The target is a bacterial protein from the family of lysophospholipase L1 and related esterases.

Target sequence: MKRFFLLTVALLTVWAAAAQMRFVDATELNLIGKALPTPHPYHRIDTVAYKGFTKGENQQVRCSAGLALVFKTNSTRIDLEPQYTSFVYAGASTPRVASEGFDLYIRKDGEWLYAASRAPKKRGEAYTMISRMDSSEKECLLYLPNYSELTSLRVGVDEGATITPMENPFRHKIVIFGSSFTHGVSTSRAGMSYPMQIGRNTGLYFCSIACSGNCKLQPYFADYLGDVKDADAMVFDAFSNPDAKMIEERLIPFIERIRAKLPSTPLIFVQTIYRESGNFDLRSRKIEEDKRDMARRQMAEAMKRFDNVYFVDKADLTGTDHVTSADGTHPSDLGYWRWAQNLQPELLKVFRKCGIR

Starting minibinder sequence: MTEEELKKLSLEELIEYVAQETYDEYNRGADYGGEGEKVNEYYYEANDLINKGKSKEEFIDFFLKFRKFVKKARKKREEKEEKEEKKK

Modelled complex:
Amino acid sequence: MKRFFLLTVALLTVWAAAAQMRFVDATELNLIGKALPTPHPYHRIDTVAYKGFTKGENQQVRCSAGLALVFKTNSTRIDLEPQYTSFVYAGASTPRVASEGFDLYIRKDGEWLYAASRAPKKRGEAYTMISRMDSSEKECLLYLPNYSELTSLRVGVDEGATITPMENPFRHKIVIFGSSFTHGVSTSRAGMSYPMQIGRNTGLYFCSIACSGNCKLQPYFADYLGDVKDADAMVFDAFSNPDAKMIEERLIPFIERIRAKLPSTPLIFVQTIYRESGNFDLRSRKIEEDKRDMARRQMAEAMKRFDNVYFVDKADLTGTDHVTSADGTHPSDLGYWRWAQNLQPELLKVFRKCGIR
Amino acid sequence: MTEEELKKLSLEELIEYVAQETYDEYNRGADYGGEGEKVNEYYYEANDLINKGKSKEEFIDFFLKFRKFVKKARKKREEKEEKEEKKK
Repeated sequence: MKRFFLLTVALLTVWAAAAQMRFVDATELNLIGKALPTPHPYHRIDTVAYKGFTKGENQQVRCSAGLALVFKTNSTRIDLEPQYTSFVYAGASTPRVASEGFDLYIRKDGEWLYAASRAPKKRGEAYTMISRMDSSEKECLLYLPNYSELTSLRVGVDEGATITPMENPFRHKIVIFGSSFTHGVSTSRAGMSYPMQIGRNTGLYFCSIACSGNCKLQPYFADYLGDVKDADAMVFDAFSNPDAKMIEERLIPFIERIRAKLPSTPLIFVQTIYRESGNFDLRSRKIEEDKRDMARRQMAEAMKRFDNVYFVDKADLTGTDHVTSADGTHPSDLGYWRWAQNLQPELLKVFRKCGIR
Repeated sequence: MTEEELKKLSLEELIEYVAQETYDEYNRGADYGGEGEKVNEYYYEANDLINKGKSKEEFIDFFLKFRKFVKKARKKREEKEEKEEKKK
């Protein structure tokens, strides 16, 4: 009995010690992806300083889409402990891992490789992101959730491991304003949005202010964008949410408003993609055709009136086989991968003209 | 789904149904013309109710109001389109 009790206590003691993790607050690490500084670390826009957004726009821009932690650790295990303020429902085709979870990449031989992607079992619970790694120093890129507002985030490592902030590995600030396509509806995980894919592939620093359903050439977004003085370029998925009438009325004033503050910053507008609902739904087809036609006409006028304004007029960024939609509007991951692959060379061509390498 | 069918759902099932139904109409916002912004407001209200952890009864009441509004918005659009066709 005494030997059995001592063996049981020893096993429990070993088990308890092996479960120990050391946590740091993510604000001690380098958080990247913001177009402008914000007092709330996990908001993309300071909605106190920038008033005039709708309730829905405030909800969307407080989501952490496109934000990431960059850090180094020699830990064999990484745990996460997120706390959430609010959520935005992003449809049945957007999995919980993308909307509420985290997406971890680790650098190996100069490339960012998928390491892990998970959401907590319960909101607010600490959970293991990855384990059983070697003890080498690892360069980590952790994308934050696309459709969640975080209160806080803690990162757990082995008790004896180091964890330190890492310098931003991306260069040239590219601000991207866009629809649900840019925000990441129906991505499998946060890092599969097309801007984040292009960023990893090219080393460009994409700062997303995507606002799902709300990228409609609004003047108060132009005012916000005009304050981003250190942007090397801006990319616009700006023809997906407005109808043709809005495009006709708003595009030129939107650009004028940006140019009042940013006279020379390159502005690259991207045509809205073909929506696969238009394969058979004639009403959807007509609406989208009218949007693309108006975008083409208005961009032709804009490029006559303004310097350093460009248009990528490609509706086929997701391909032409007509099977890459998750819900008739938003691409599957295959569609977003094709989008990134097809848009990337078009952007790089423009950036070379502008001295962005 | 009828009110009686909604009452048979679990809270979790009802939340998912209400969220997806309002999301689907949000994706169709341009179809409603001037009423489109009002349709979109129901989507954001649904998100707010979910974030606040509202009761099953509150979700049912909200959804019945939403359906009534959408039906009215569709009727308004159809009447407007009929008027435009007669002018031609």

All structures and binding outcomes here come from computed predictions, not measurements.

With E16Q/E37Q, the binder is predicted to hold the target about as tightly as the starting design does. In helix 2, E16 packs against the target's Y89 and hydrogen bonds to it, and Q16 keeps only the hydrogen bond. In helix 3, E37 forms a salt bridge with the target's K216, while the uncharged Q37 finds no lasting partner. The bridge from binder D31 to target R283 also disappears. These charge pairs seem dispensable, perhaps because water competes for them. The starting design stays in place.

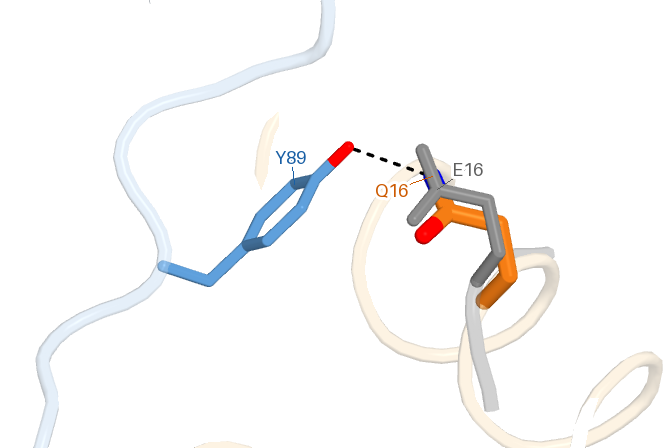
E16Q beside the target's Y89, with the old side chain in gray, the new one in orange and target residues in blue. Dashes in these pictures mark polar contacts in a single prediction; the discussion ignores those that don't recur across predictions.

Under Y44H/R77T, predicted binding is essentially unaffected. Y44, in helix 3, rests against the target's G56 and hydrogen bonds to its N214, and histidine, another polar ring, does both jobs. R77, in helix 4, sits near the like charge of the target's R283, whereas the short, neutral T77 only grazes that residue. Removing the repulsion brings no net gain, possibly because binder D31 again loses its bridge to R283. Neither replacement is kept.

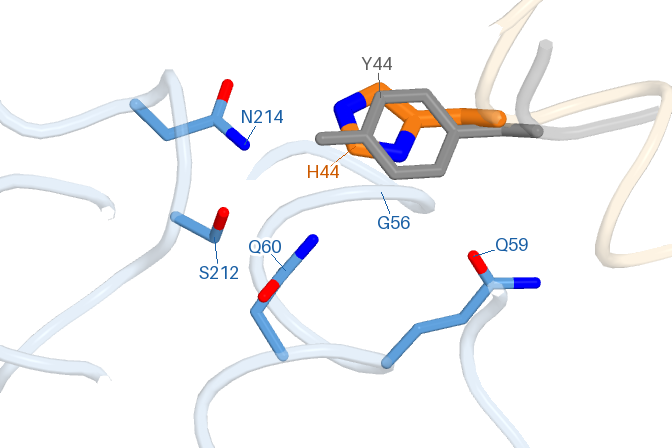
Y44H with the target's G56, Q59, Q60, S212 and N214.

E16A/E37Q/Y44F is likely a wash for predicted affinity. A16 is too short to keep hold of the target's Y89, and Q37 only brushes the target's K216. F44 lies against the target's G56 and Q60 but has no hydroxyl to offer N214. Binder D31's salt bridge drops out as well. Since so much polar contact can go without a clear cost, the binder's hold probably rests elsewhere. The starting design remains the best design so far.

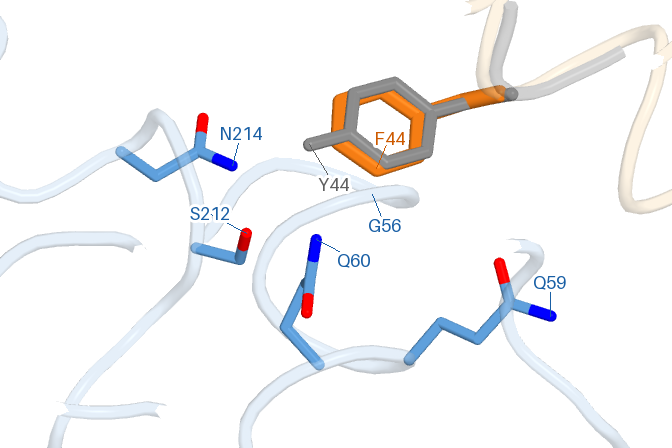
Y44F among the target's G56, Q59, Q60, S212 and N214.

The A19L/Y26T/R77Q change hurts predicted binding. Y26, in helix 2, reaches a target loop, where it lies on G213 and hydrogen bonds to N214 and the backbone of S212. Threonine has a hydroxyl too, but lacks the reach and loses all of this. L19, in the same helix, touches the target's Y89 as alanine did, and Q77 makes only slight contact with the target's R283. A new hydrogen bond from binder Y44 to target Q60 does not compensate. Losing Y26 is the most evident explanation, though the bulk of leucine could contribute. The variant is dropped.

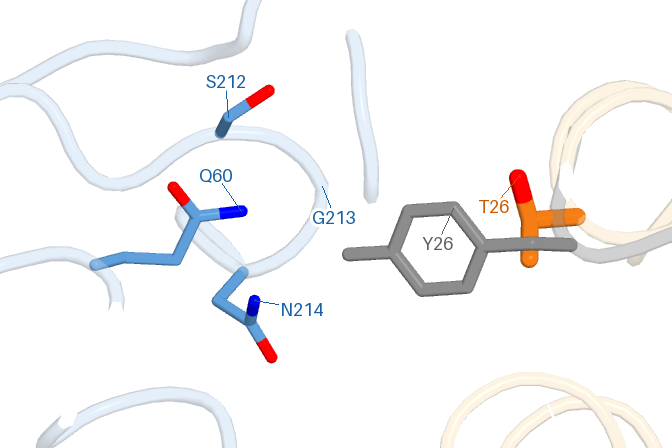
Y26T facing the target's Q60, S212, G213 and N214.

Where A19G/E37D is made, the binder's predicted affinity slips. Without alanine's methyl group, position 19 hardly meets the target's Y89. D37 keeps its negative charge but is too short to maintain the bridge to the target's K216. Binder Y23 gains a hydrogen bond to the backbone of target A90. Because the K216 bridge is expendable in the E37Q variants, suspicion falls more on G19, which removes packing and may also loosen helix 2. Both replacements are discarded.

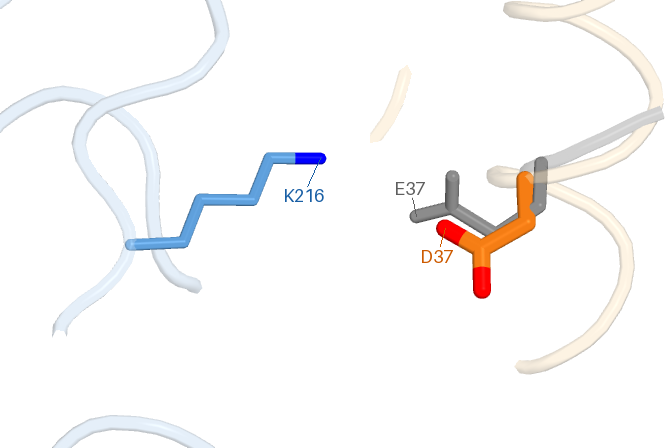
E37D next to the target's K216.

With E37R/N47H, the binder is predicted to bind far more loosely. R37 puts a positive charge where the partner was the target's positive K216, and makes no stable contact. In helix 3, H47 preserves asparagine's hydrogen bond to the backbone of target Y89, adds one to Q59, and presses against Q59 and V88. Binder Y44 also bonds to target Q60. The added contacts do not explain such a large drop. Charge repulsion at 37 or crowding at 47 might, but this variant cannot separate them. The starting design still stands.

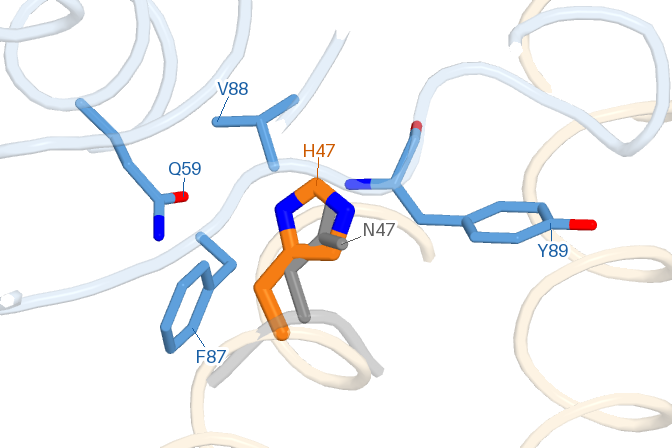
N47H with the target's Q59, F87, V88 and Y89.

Under A30E/D31E, predicted binding is better. Both positions lie in helix 2. A30 has no regular contact with the target, but the longer E30 forms salt bridges with its R275 and K291 and packs along K291, despite the nearby negative E288. E31 trades aspartate's salt bridge for packing against the target's R283 and I287, and comes near the like charge of its D281. Binder Y44 picks up a hydrogen bond to target Q60. The longer side chains plausibly help by extending the interface over this largely basic patch. The pair is carried forward, and this variant becomes the best design so far.

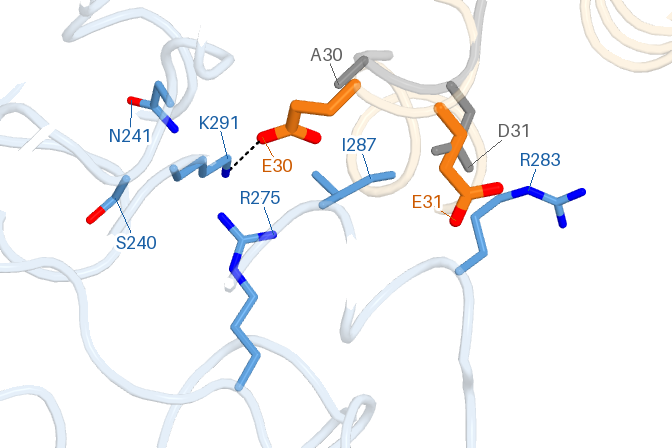
A30E/D31E with the target's S240, N241, R275, R283, I287 and K291.

A19Q/E30H is likely a large setback for predicted affinity. H30 gives up the bridges to the target's R275 and K291 and rests on its I287 instead. Q19 still touches the target's Y89, but the neighboring binder residue Q20 loses its packing on Y89 and its hydrogen bond to the backbone of target A92. Binder Y26 also lets go of target N214. Losses spread along helix 2 suggest that it has shifted, perhaps because glutamine is too large for alanine's place, although H30 may share the blame. Neither replacement is retained.

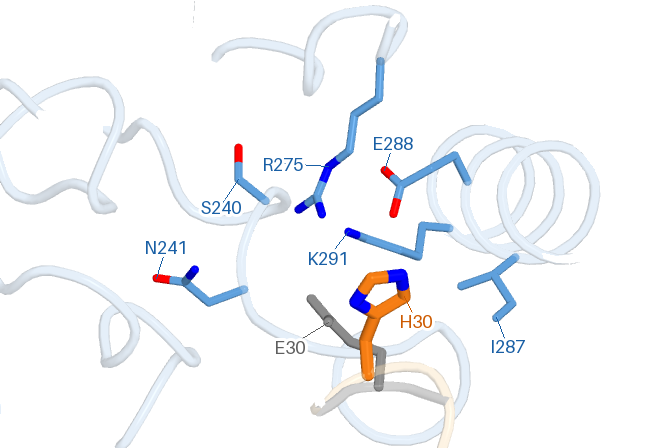
E30H near the target's S240, N241, R275, I287, E288 and K291.

The Y23K/Y44F change weakens predicted binding. Y23, in helix 2, covers the target's Y89, A90 and G91 and hydrogen bonds to the backbone of A90. K23 touches the same stretch without that bond, and offers a flexible, charged chain in place of a flat ring. F44 stays against the target's G56 and Q60 and touches N214, but loses the hydrogen bonds that Y44 makes in this design to Q60, N214 and the S212 backbone. Y44F is tolerated in an earlier variant, so the lysine is the likelier cause, though the background differs. The A30E/D31E design is kept.

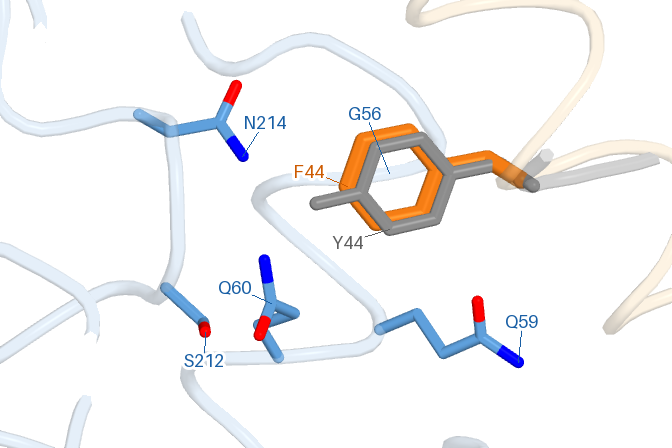
Y44F beside the target's G56, Q59, Q60, S212 and N214.

Where Y23F/G36M/Y44A is made, predicted affinity climbs. F23 covers the target's Y89, A90 and G91 without the hydrogen bond, which suggests that the ring matters more than the hydroxyl. In helix 3, G36 has no side chain to offer, whereas M36 lays a long nonpolar one across the target's K216, D243 and M246. A44 abandons tyrosine's contacts, touching the target's K55 and bonding to its Q59 through the binder backbone. Elsewhere, binder Y26 gains packing on target S212, and binder N27 packs against and hydrogen bonds to target T329. New surface from methionine and a closer fit around alanine could both contribute. All three replacements enter the best design so far.

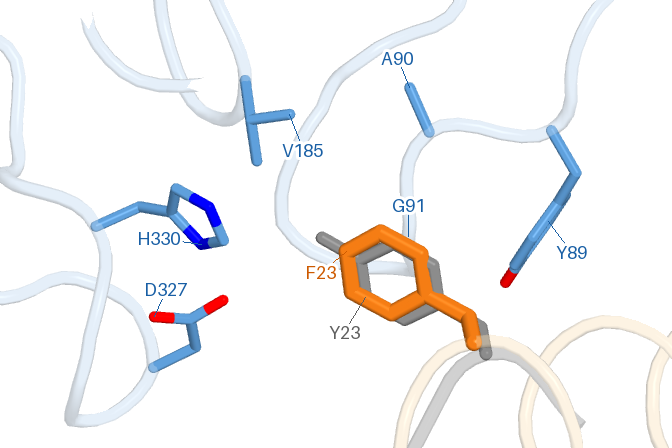
Y23F with the target's Y89, A90, G91, V185, D327 and H330.

With F23Y/N40A/A44S, the binder is expected to bind much like the best design so far. Y23 covers the same target residues as phenylalanine, so either ring appears to serve. N40, in helix 3, only skims the target's G213, N214 and K216, and A40 loses that light contact. S44 keeps the backbone hydrogen bond to target Q59 but not the packing on K55. Binder K52 moves near the like charge of target K55, and binder Y43 comes away from target V88. These changes have no clear net effect and are not adopted.

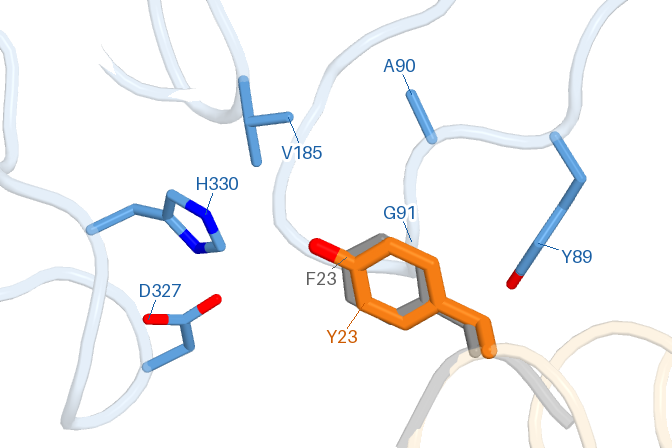
F23Y against the target's Y89, A90, G91, V185, D327 and H330.

Under N27Q/N51V, predicted binding is worse. In helix 2, the longer Q27 moves its hydrogen bond and packing from the target's T329 to H330. In helix 3, N51 rests on the target's S86 and hydrogen bonds to the backbone of F87. V51 touches both but cannot make that bond. Binder E30 also loses its packing on target K291. Valine may leave a backbone group on the target's strand unpaired, and it suits helices poorly, but a cost from Q27 cannot be excluded. Both asparagines stay.

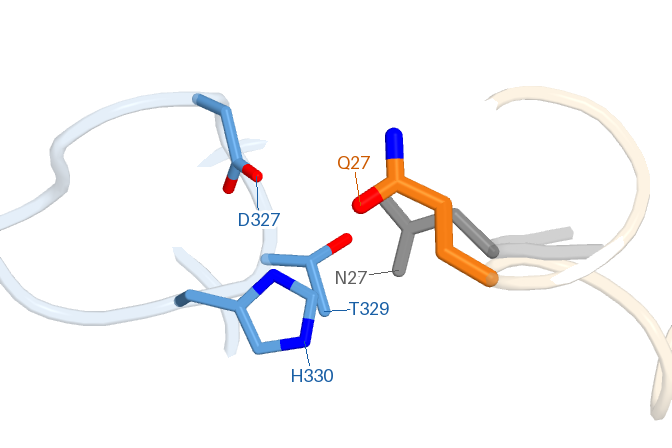
N27Q near the target's D327, T329 and H330.

E30P/A46M is likely an improvement in predicted affinity. P30 gives up the salt bridges to the target's R275 and K291, escapes the like charge of its E288, and packs against its D243 and K291. M46, in helix 3, just reaches the target's Y89, which alanine does not. Binder N27 leaves target T329 and bonds to R275 through its own backbone. Binder M36 gains target P242, binder N40 hydrogen bonds to target N214, and binder Y43 loses target V88. Proline restricts the backbone and may reseat this part of helix 2, though M46 could also help by packing within the binder. This variant becomes the best design so far.

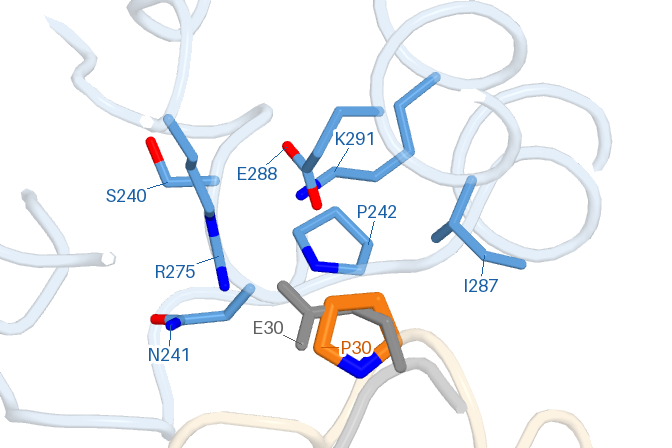
E30P among the target's S240, N241, P242, R275, I287, E288 and K291.

The R74S/R77Q change is neutral for predicted binding. Both positions are in helix 4, and position 74 has no persistent target contact as either arginine or serine. Q77 removes the like-charge pairing with the target's R283 and scarcely touches it, while the backbone of binder E31 gains a hydrogen bond to R283. As with R77T, relieving this repulsion shows no benefit, perhaps because solvent screens it. The replacements are not carried forward.

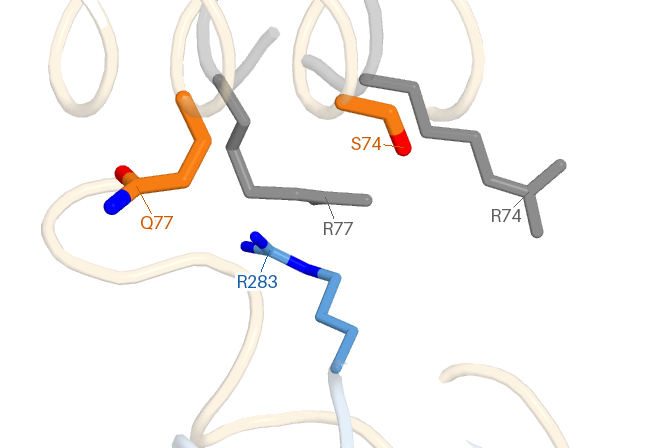
R74S/R77Q with the target's R283.

Where N27S/R74S is made, predicted affinity is preserved. Position 27 now bonds to the target's R275 through its backbone, which serine can do as well as asparagine. S74 again stays clear of the target, and binder F23 gains contact with target H330 without a noticeable benefit. The best design so far is unchanged.

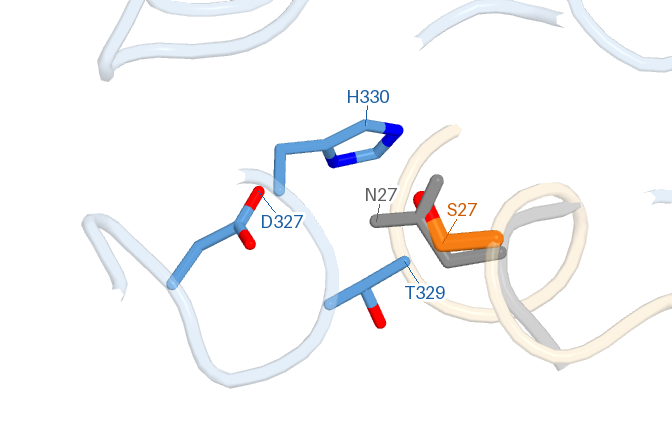
N27S near the target's D327, T329 and H330.

The best design overall is the one produced by E30P/A46M. It carries Y23F/A30P/D31E/G36M/Y44A/A46M relative to the starting design and is predicted to bind far better, with a confidently modelled interface.

Final sequence: MTEEELKKLSLEELIEYVAQETFDEYNRGPEYGGEMEKVNEYYAEMNDLINKGKSKEEFIDFFLKFRKFVKKARKKREEKEEKEEKKK

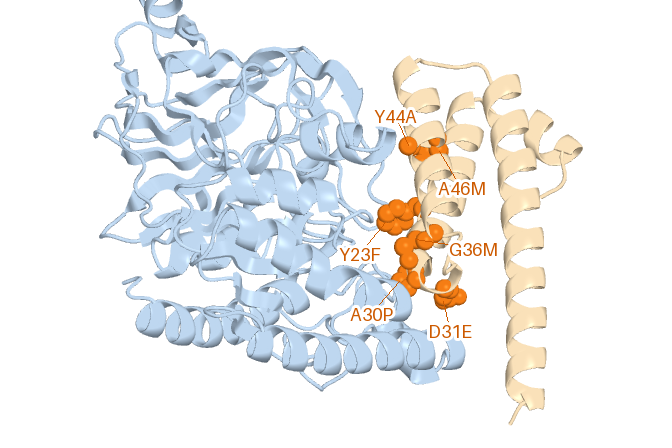
The whole final complex, with the target in pale blue, the binder in pale orange and the side chains that differ from the start as orange spheres.

The predictions favor a binder whose helices 2 and 3 enclose the target's loop around Y89. On helix 2, that means alanine at 19, glutamine at 20 reaching the target's Y89 and A92, and an aromatic ring at 23 over its Y89 to G91. On helix 3, Y43 and N47 hydrogen bond to the backbone of target Y89, N51 bonds to that of F87, and D48 pairs with the target's K55. Binder Y26 ties in the target's S212 to N214 loop, supported by N40.

The favored designs also extend the interface, with methionine at 36 against the target's K216, P242 and M246, proline at 30 against its D243 and K291, and glutamate at 31 along its R283. Glutamate at 30 appears in an improved variant too, so both charge pairing and compact packing seem workable there. A small residue suffices at 44, and methionine at 46 accompanies a gain despite little target contact. Positions 16, 74 and 77 look tolerant, as do glutamine at 37 and serine at 27 in the final setting.

The predictions disfavor variants with glycine, leucine or glutamine at 19, lysine at 23, threonine at 26, glutamine at 27, histidine at 30 or 47, aspartate or arginine at 37, or valine at 51. Every variant combines replacements, so these preferences are inferred, not isolated. Taken together, they favor close packing and hydrogen bonds to the target's backbone over any single salt bridge.